User: The target is a Macro domain-containing protein.

Target sequence: MAQLTYRIGDATRPIGQGPKIIAHVCNDIGKWGRGFVLALSGRWPEPRARYLAWFGTTDFALGNVQFVQVEPDLWVANLIGQHGIRRRAGDTPVRYPAIRAGLARVADFASKQGASVHMPRIGAGLAGGDWGTIEPIVLEELVAEGIDVTVYDLP

Starting minibinder: NYEGVVLTDEDADFMFRFLVDVSEALFDAGDTEHLAELQRKLDEINALSDDAEQFAVYVEAYELFVESGAEMPPAAVRRYEEILRKYA

Every structure and effect discussed here rests on a computer model's assessment of the interface, not on measurement.

In the binder's first helix, D13 forms a salt bridge with target R86. Is D13→L a predicted improvement on the starting design?

Advisor: No, it's a large step backward, and the model cannot place the binder reliably. Leucine has no charge to pair with arginine, so losing the salt bridge is the likely cause. The starting sequence remains the working design.

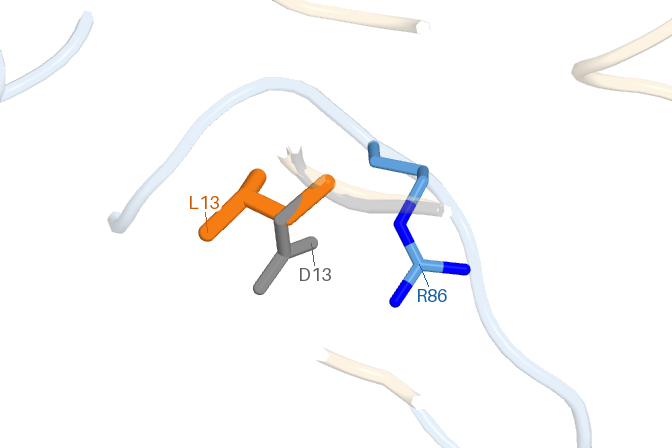
D13→L overlaid on the earlier pose near target R86, with the old side chain gray, the new one orange and target residues blue. Dashes in these pictures mark polar contacts in a single prediction; the text goes by what most predictions agree on, which may be fewer bonds.

User: In helix 2, binder N46 rests against target R87 and hydrogen bonds to its backbone. Does N46→K improve predicted affinity?

Advisor: No, predicted affinity drops sharply, so N46 stays. No dependable binding arrangement emerges. Lysine probably suffers from bringing positive charge to an arginine-rich target loop.

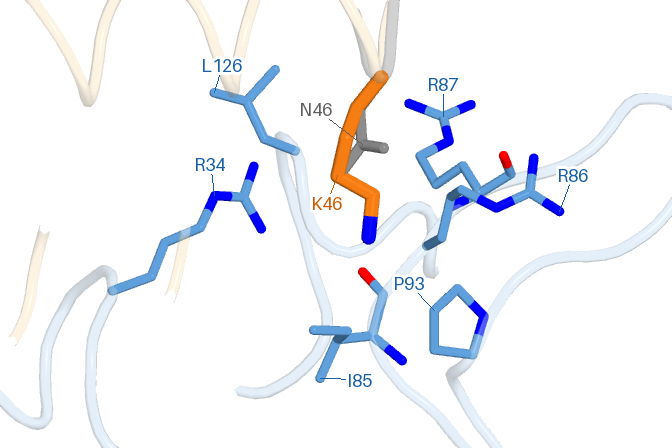
N46→K overlaid on the earlier pose, near target R34, R86 and R87.

User: Binder A12, in helix 1, lies against target R86. Does A12→R tighten or loosen the modelled complex?

Advisor: It loosens the complex and is set aside. The binder's placement becomes uncertain, plausibly because the new arginine and target R86 repel each other.

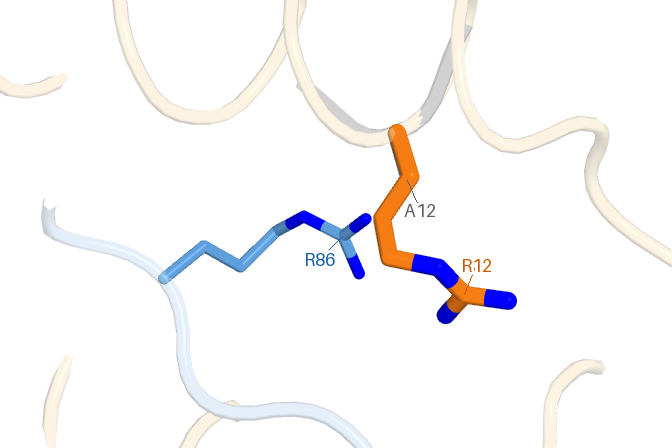
A12→R overlaid on the earlier pose beside target R86.

User: Is A12→F, at that same contact with target R86, predicted to improve on the working design?

Advisor: No, it's on par, so alanine stays. The ring only grazes R86. Elsewhere, binder R17 gains contact with target I85, and binder V20 and Q39 with target R34, while binder D43 loses touch with target L126. The extra bulk seems to bring no net benefit.

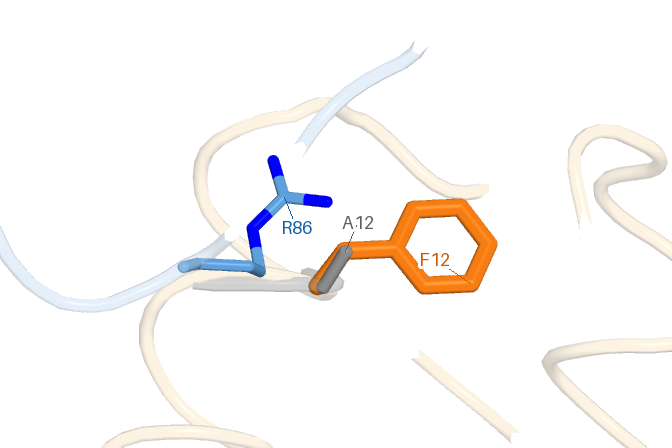
A12→F beside target R86.

User: Binder R17, in helix 1, touches target I29. Does R17→E raise the expected affinity?

Advisor: Yes, predicted affinity improves greatly, and this variant becomes the working design. E17 touches target I29 and I85, and binder Q39 gains a hydrogen bond to target R34. Binder N46 loses its hydrogen bond to target R87, and binder D43 its contact with target L126. Charge is the likely explanation: with target K31 nearby, an acid should suit this positive surface better than arginine.

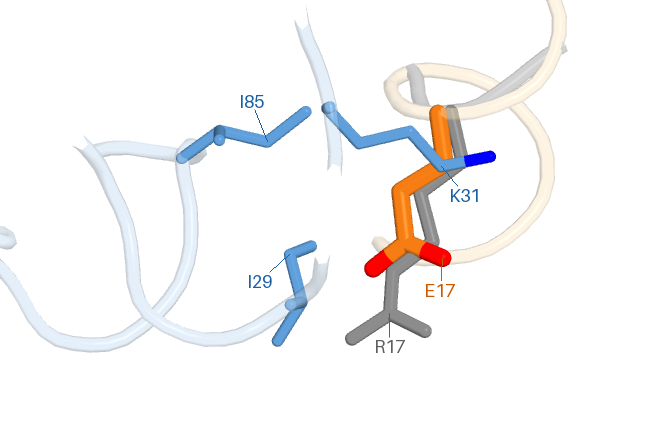
R17→E with target I29, K31 and I85.

User: In helix 2, binder D43 forms a salt bridge with target R34. In the model, does D43→I tighten or loosen the complex?

Advisor: It loosens the modelled complex considerably, so D43 stays. Isoleucine reaches target L126, but the salt bridge disappears, along with binder Q39's hydrogen bond to R34. A hydrophobic contact apparently cannot replace those polar interactions.

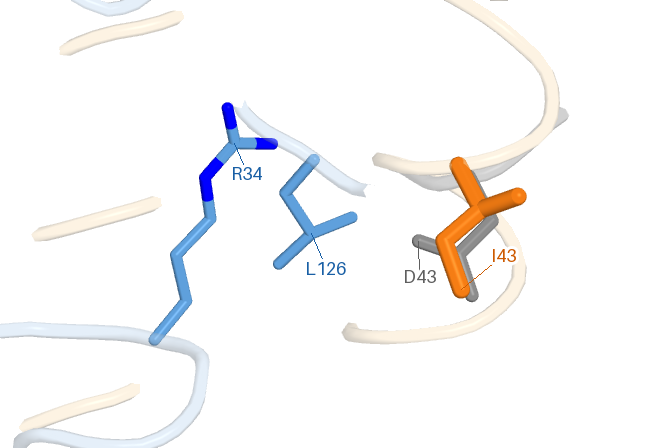
D43→I with target R34 and L126.

User: Binder A12 touches target R86, and binder D13 pairs with its charge. Is combining A12→L and D13→E a predicted improvement?

Advisor: No, it's a major step backward, and neither is kept. L12 makes only glancing contact with R86, while E13 retains the salt bridge. These contacts don't explain so large a drop, and neither substitution can be blamed individually.

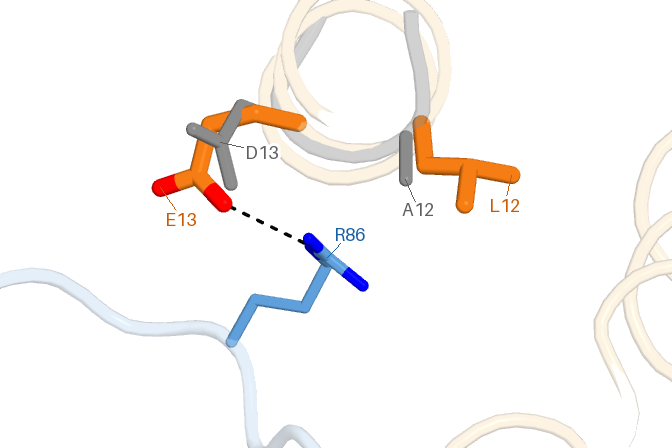
A12→L and D13→E beside target R86.

User: Returning to binder D43 and its salt bridge with target R34, does D43→L improve computed affinity?

Advisor: No, computed affinity falls steeply, and the variant is dropped. Leucine meets target L126 and binder F16 gains contact with R34, but the salt bridge goes, as do binder Q39's hydrogen bonds to target G33 and R34. A different hydrophobic shape fares similarly, which points to the missing charge.

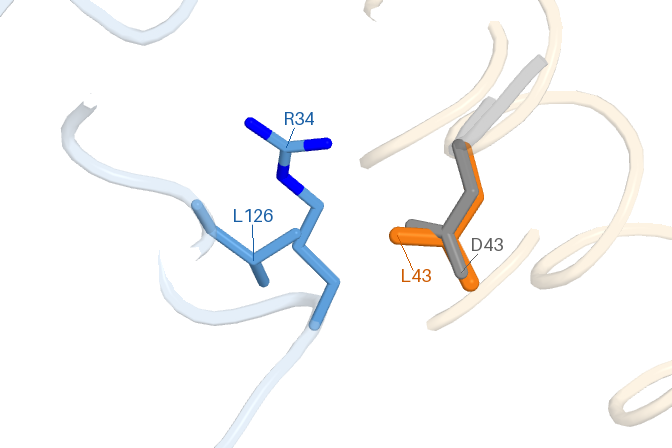
D43→L with target R34 and L126.

User: Does A12→Y, replacing the binder's small side chain against target R86, tighten or loosen the predicted complex?

Advisor: It loosens it, so A12 remains. Tyrosine still lies against R86, and the contacts offer no clear reason. Size alone is a doubtful explanation, since phenylalanine is tolerated in the starting design.

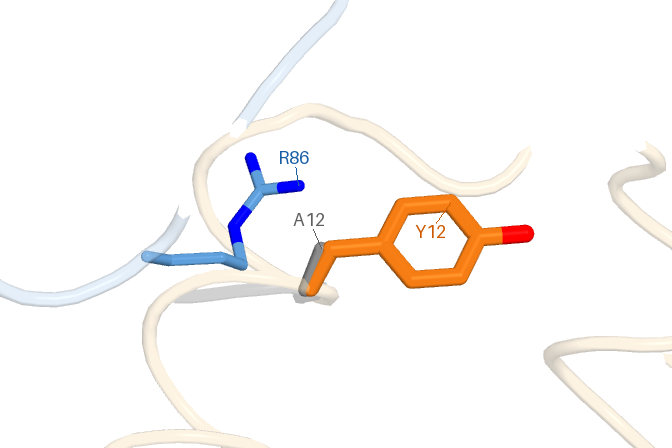
A12→Y beside target R86.

User: D43→Y puts an aromatic ring where the binder's aspartate pairs with target R34. Is that a predicted improvement?

Advisor: No, it's a large setback, and D43 is retained. Tyrosine touches target L126 and binder F16 meets R34, but R34 loses both the salt bridge and its hydrogen bond with binder Q39. Isoleucine, leucine and tyrosine all share these losses, suggesting that this position needs its acid.

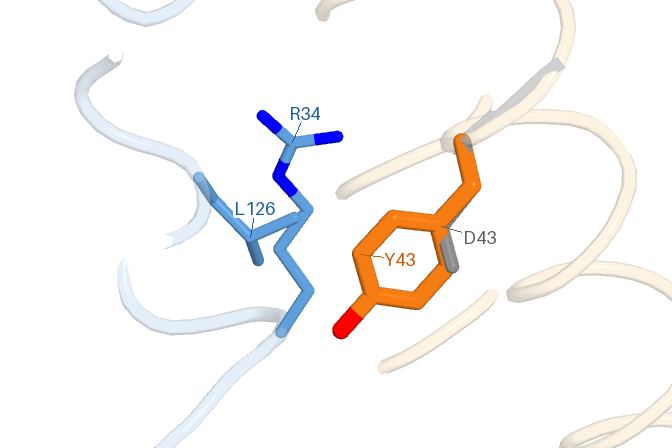
D43→Y with target R34 and L126.

User: Binder V20, in helix 1, nestles against target G33, R34 and I85. Does V20→M improve predicted affinity?

Advisor: No, predicted affinity drops, so valine stays. Methionine keeps those neighbors and adds target K31, while binder S23 and E24 gain contacts with target G33 and W32, respectively. However, binder D21 no longer packs against K31, and binder Q39 loses its hydrogen bond to R34. The longer side chain may disturb the surrounding fit.

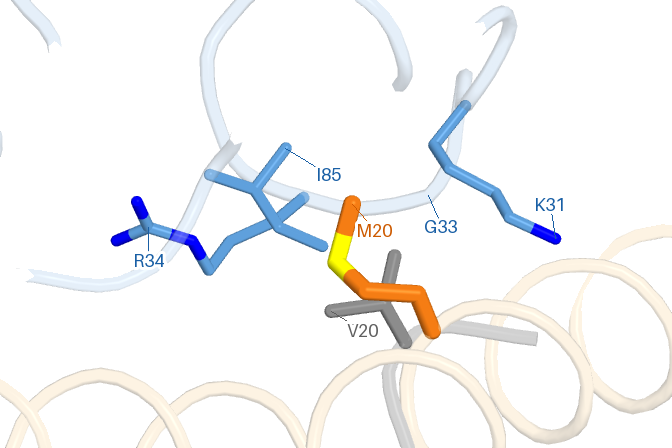
V20→M with target K31, G33, R34 and I85.

User: Further along helix 1, binder E24 forms a salt bridge with target R48. Does E24→L tighten or loosen the modelled complex?

Advisor: It tightens the modelled complex and joins R17→E in the working design. Leucine gives up the salt bridge and settles against target W32 and R48. Nonpolar contact with the tryptophan and the arginine's hydrocarbon stem probably outweighs the lost charge pair.

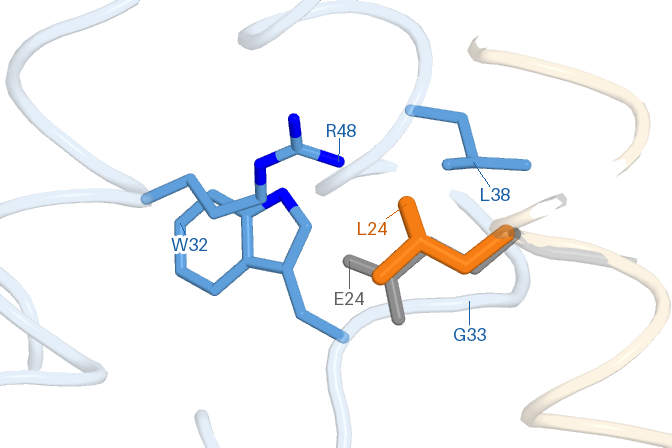
E24→L with target W32, G33, L38 and R48.

User: Binder E33, in helix 2, has no consistent contact with the target. Is E33→A expected to improve binding?

Advisor: No, the prediction is on par, and it isn't carried forward. Alanine finds no lasting partner either, presumably because the position lies outside the interface.

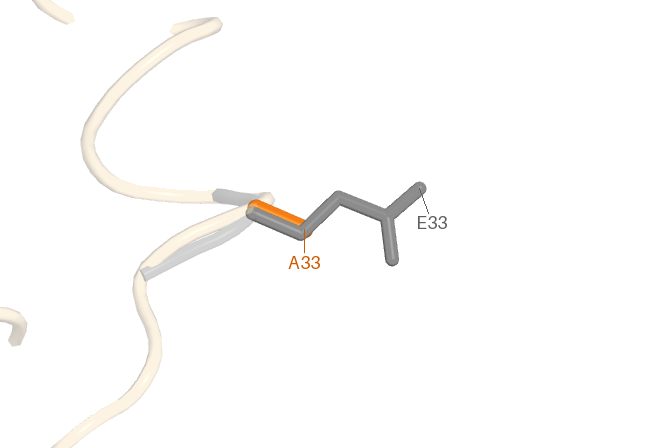
E33→A, with no target residue near enough to draw.

User: E71, in a binder loop, also lacks a regular target partner. Does E71→P improve computed affinity?

Advisor: No, computed affinity is steady, and E71 stays. Proline doesn't engage the target either, and any stiffening of this loop appears to matter little.

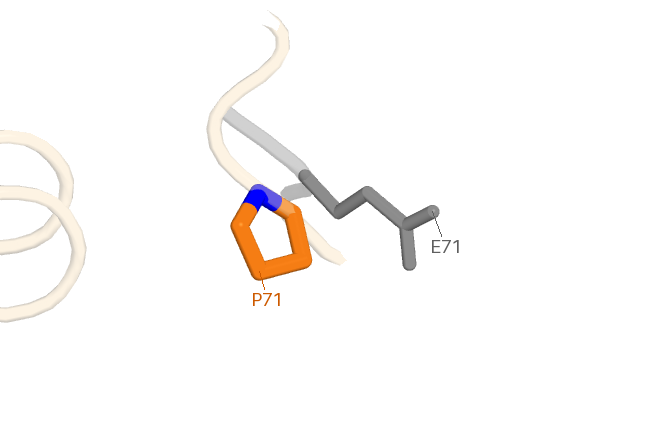
E71→P, with no target residue within drawing range.

User: In helix 2, binder Q39 hydrogen bonds to target R34 and the backbone of target G33, and also leans on R34. Binder N46 touches target R87. Together, do Q39→H and N46→D tighten or loosen the modelled complex?

Advisor: They tighten it in the model, and both enter the working design. H39 keeps the G33 bond and still lies against R34, though without hydrogen bonding to it. D46 stays against R87 and adds a salt bridge to R34. That arginine also gains a backbone hydrogen bond with binder L42 and loses contact with binder V20. The added charge pair is a plausible reason, but neither substitution is tested alone.

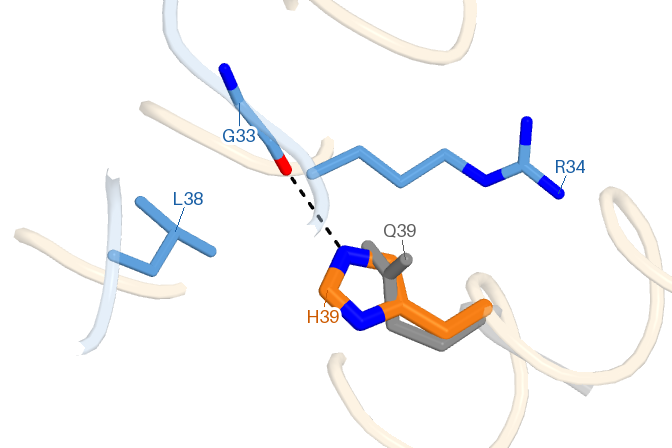
Q39→H with target G33, R34 and L38.

User: Binder E17 now touches target I29, K31 and I85. Is E17→R, restoring the original residue, a predicted improvement?

Advisor: No, it's a large step backward, so E17 stays. The model no longer settles on a trustworthy placement. This mirrors R17→E and supports the inference that positive charge is unwelcome near target K31.

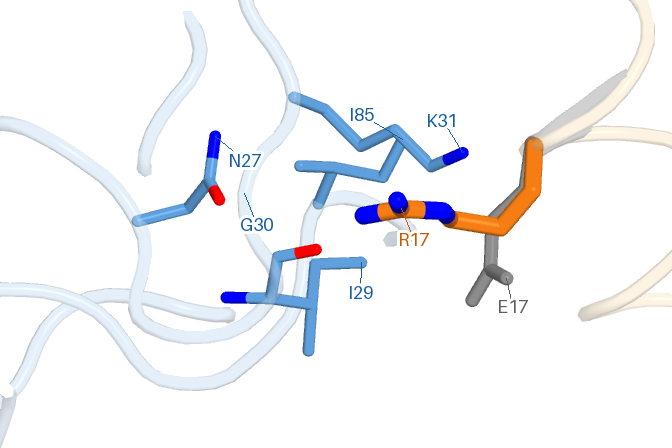
E17→R overlaid on the earlier pose, near target I29, K31 and I85.

User: Which design comes out best overall?

Advisor: The one carrying R17→E, E24→L, Q39→H and N46→D. It is predicted to bind far better than the starting design, and its interface is modelled with confidence.

Final sequence: NYEGVVLTDEDADFMFEFLVDVSLALFDAGDTEHLAELHRKLDEIDALSDDAEQFAVYVEAYELFVESGAEMPPAAVRRYEEILRKYA

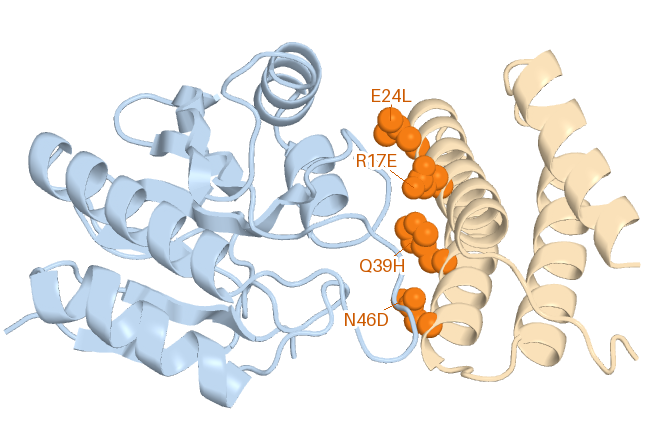
The final complex, with the target pale blue, the binder pale orange and side chains that differ from the start as orange spheres.

User: What does this target want from a binder?

Advisor: The predictions favor acidic side chains facing the target's positive residues. In helix 1, binder D9 and D13 pair with target R86 and R88, D21 with target K31, and D28 with target R48, while E17 sits beside target K31. In helix 2, binder D43 and D46 both pair with target R34, and H39 hydrogen bonds to the backbone of target G33. H39 and D46 are supported only as a pair.

Among those charges, the favored design uses nonpolar side chains: A12 and F16 against target R86, compact V20 against target G33 and I85, L24 against target W32, and F27 against target L38 and S41. The roles of binder D9, F16, D21, F27 and D28 rest on modelled contacts alone.

The predictions discourage positive charge at binder positions 12, 17 and 46, hydrophobic replacements for D13 or D43, tyrosine at 12 and methionine at 20. Trading a salt bridge for nonpolar contact is favored only at position 24 among those tried, where leucine can reach target W32.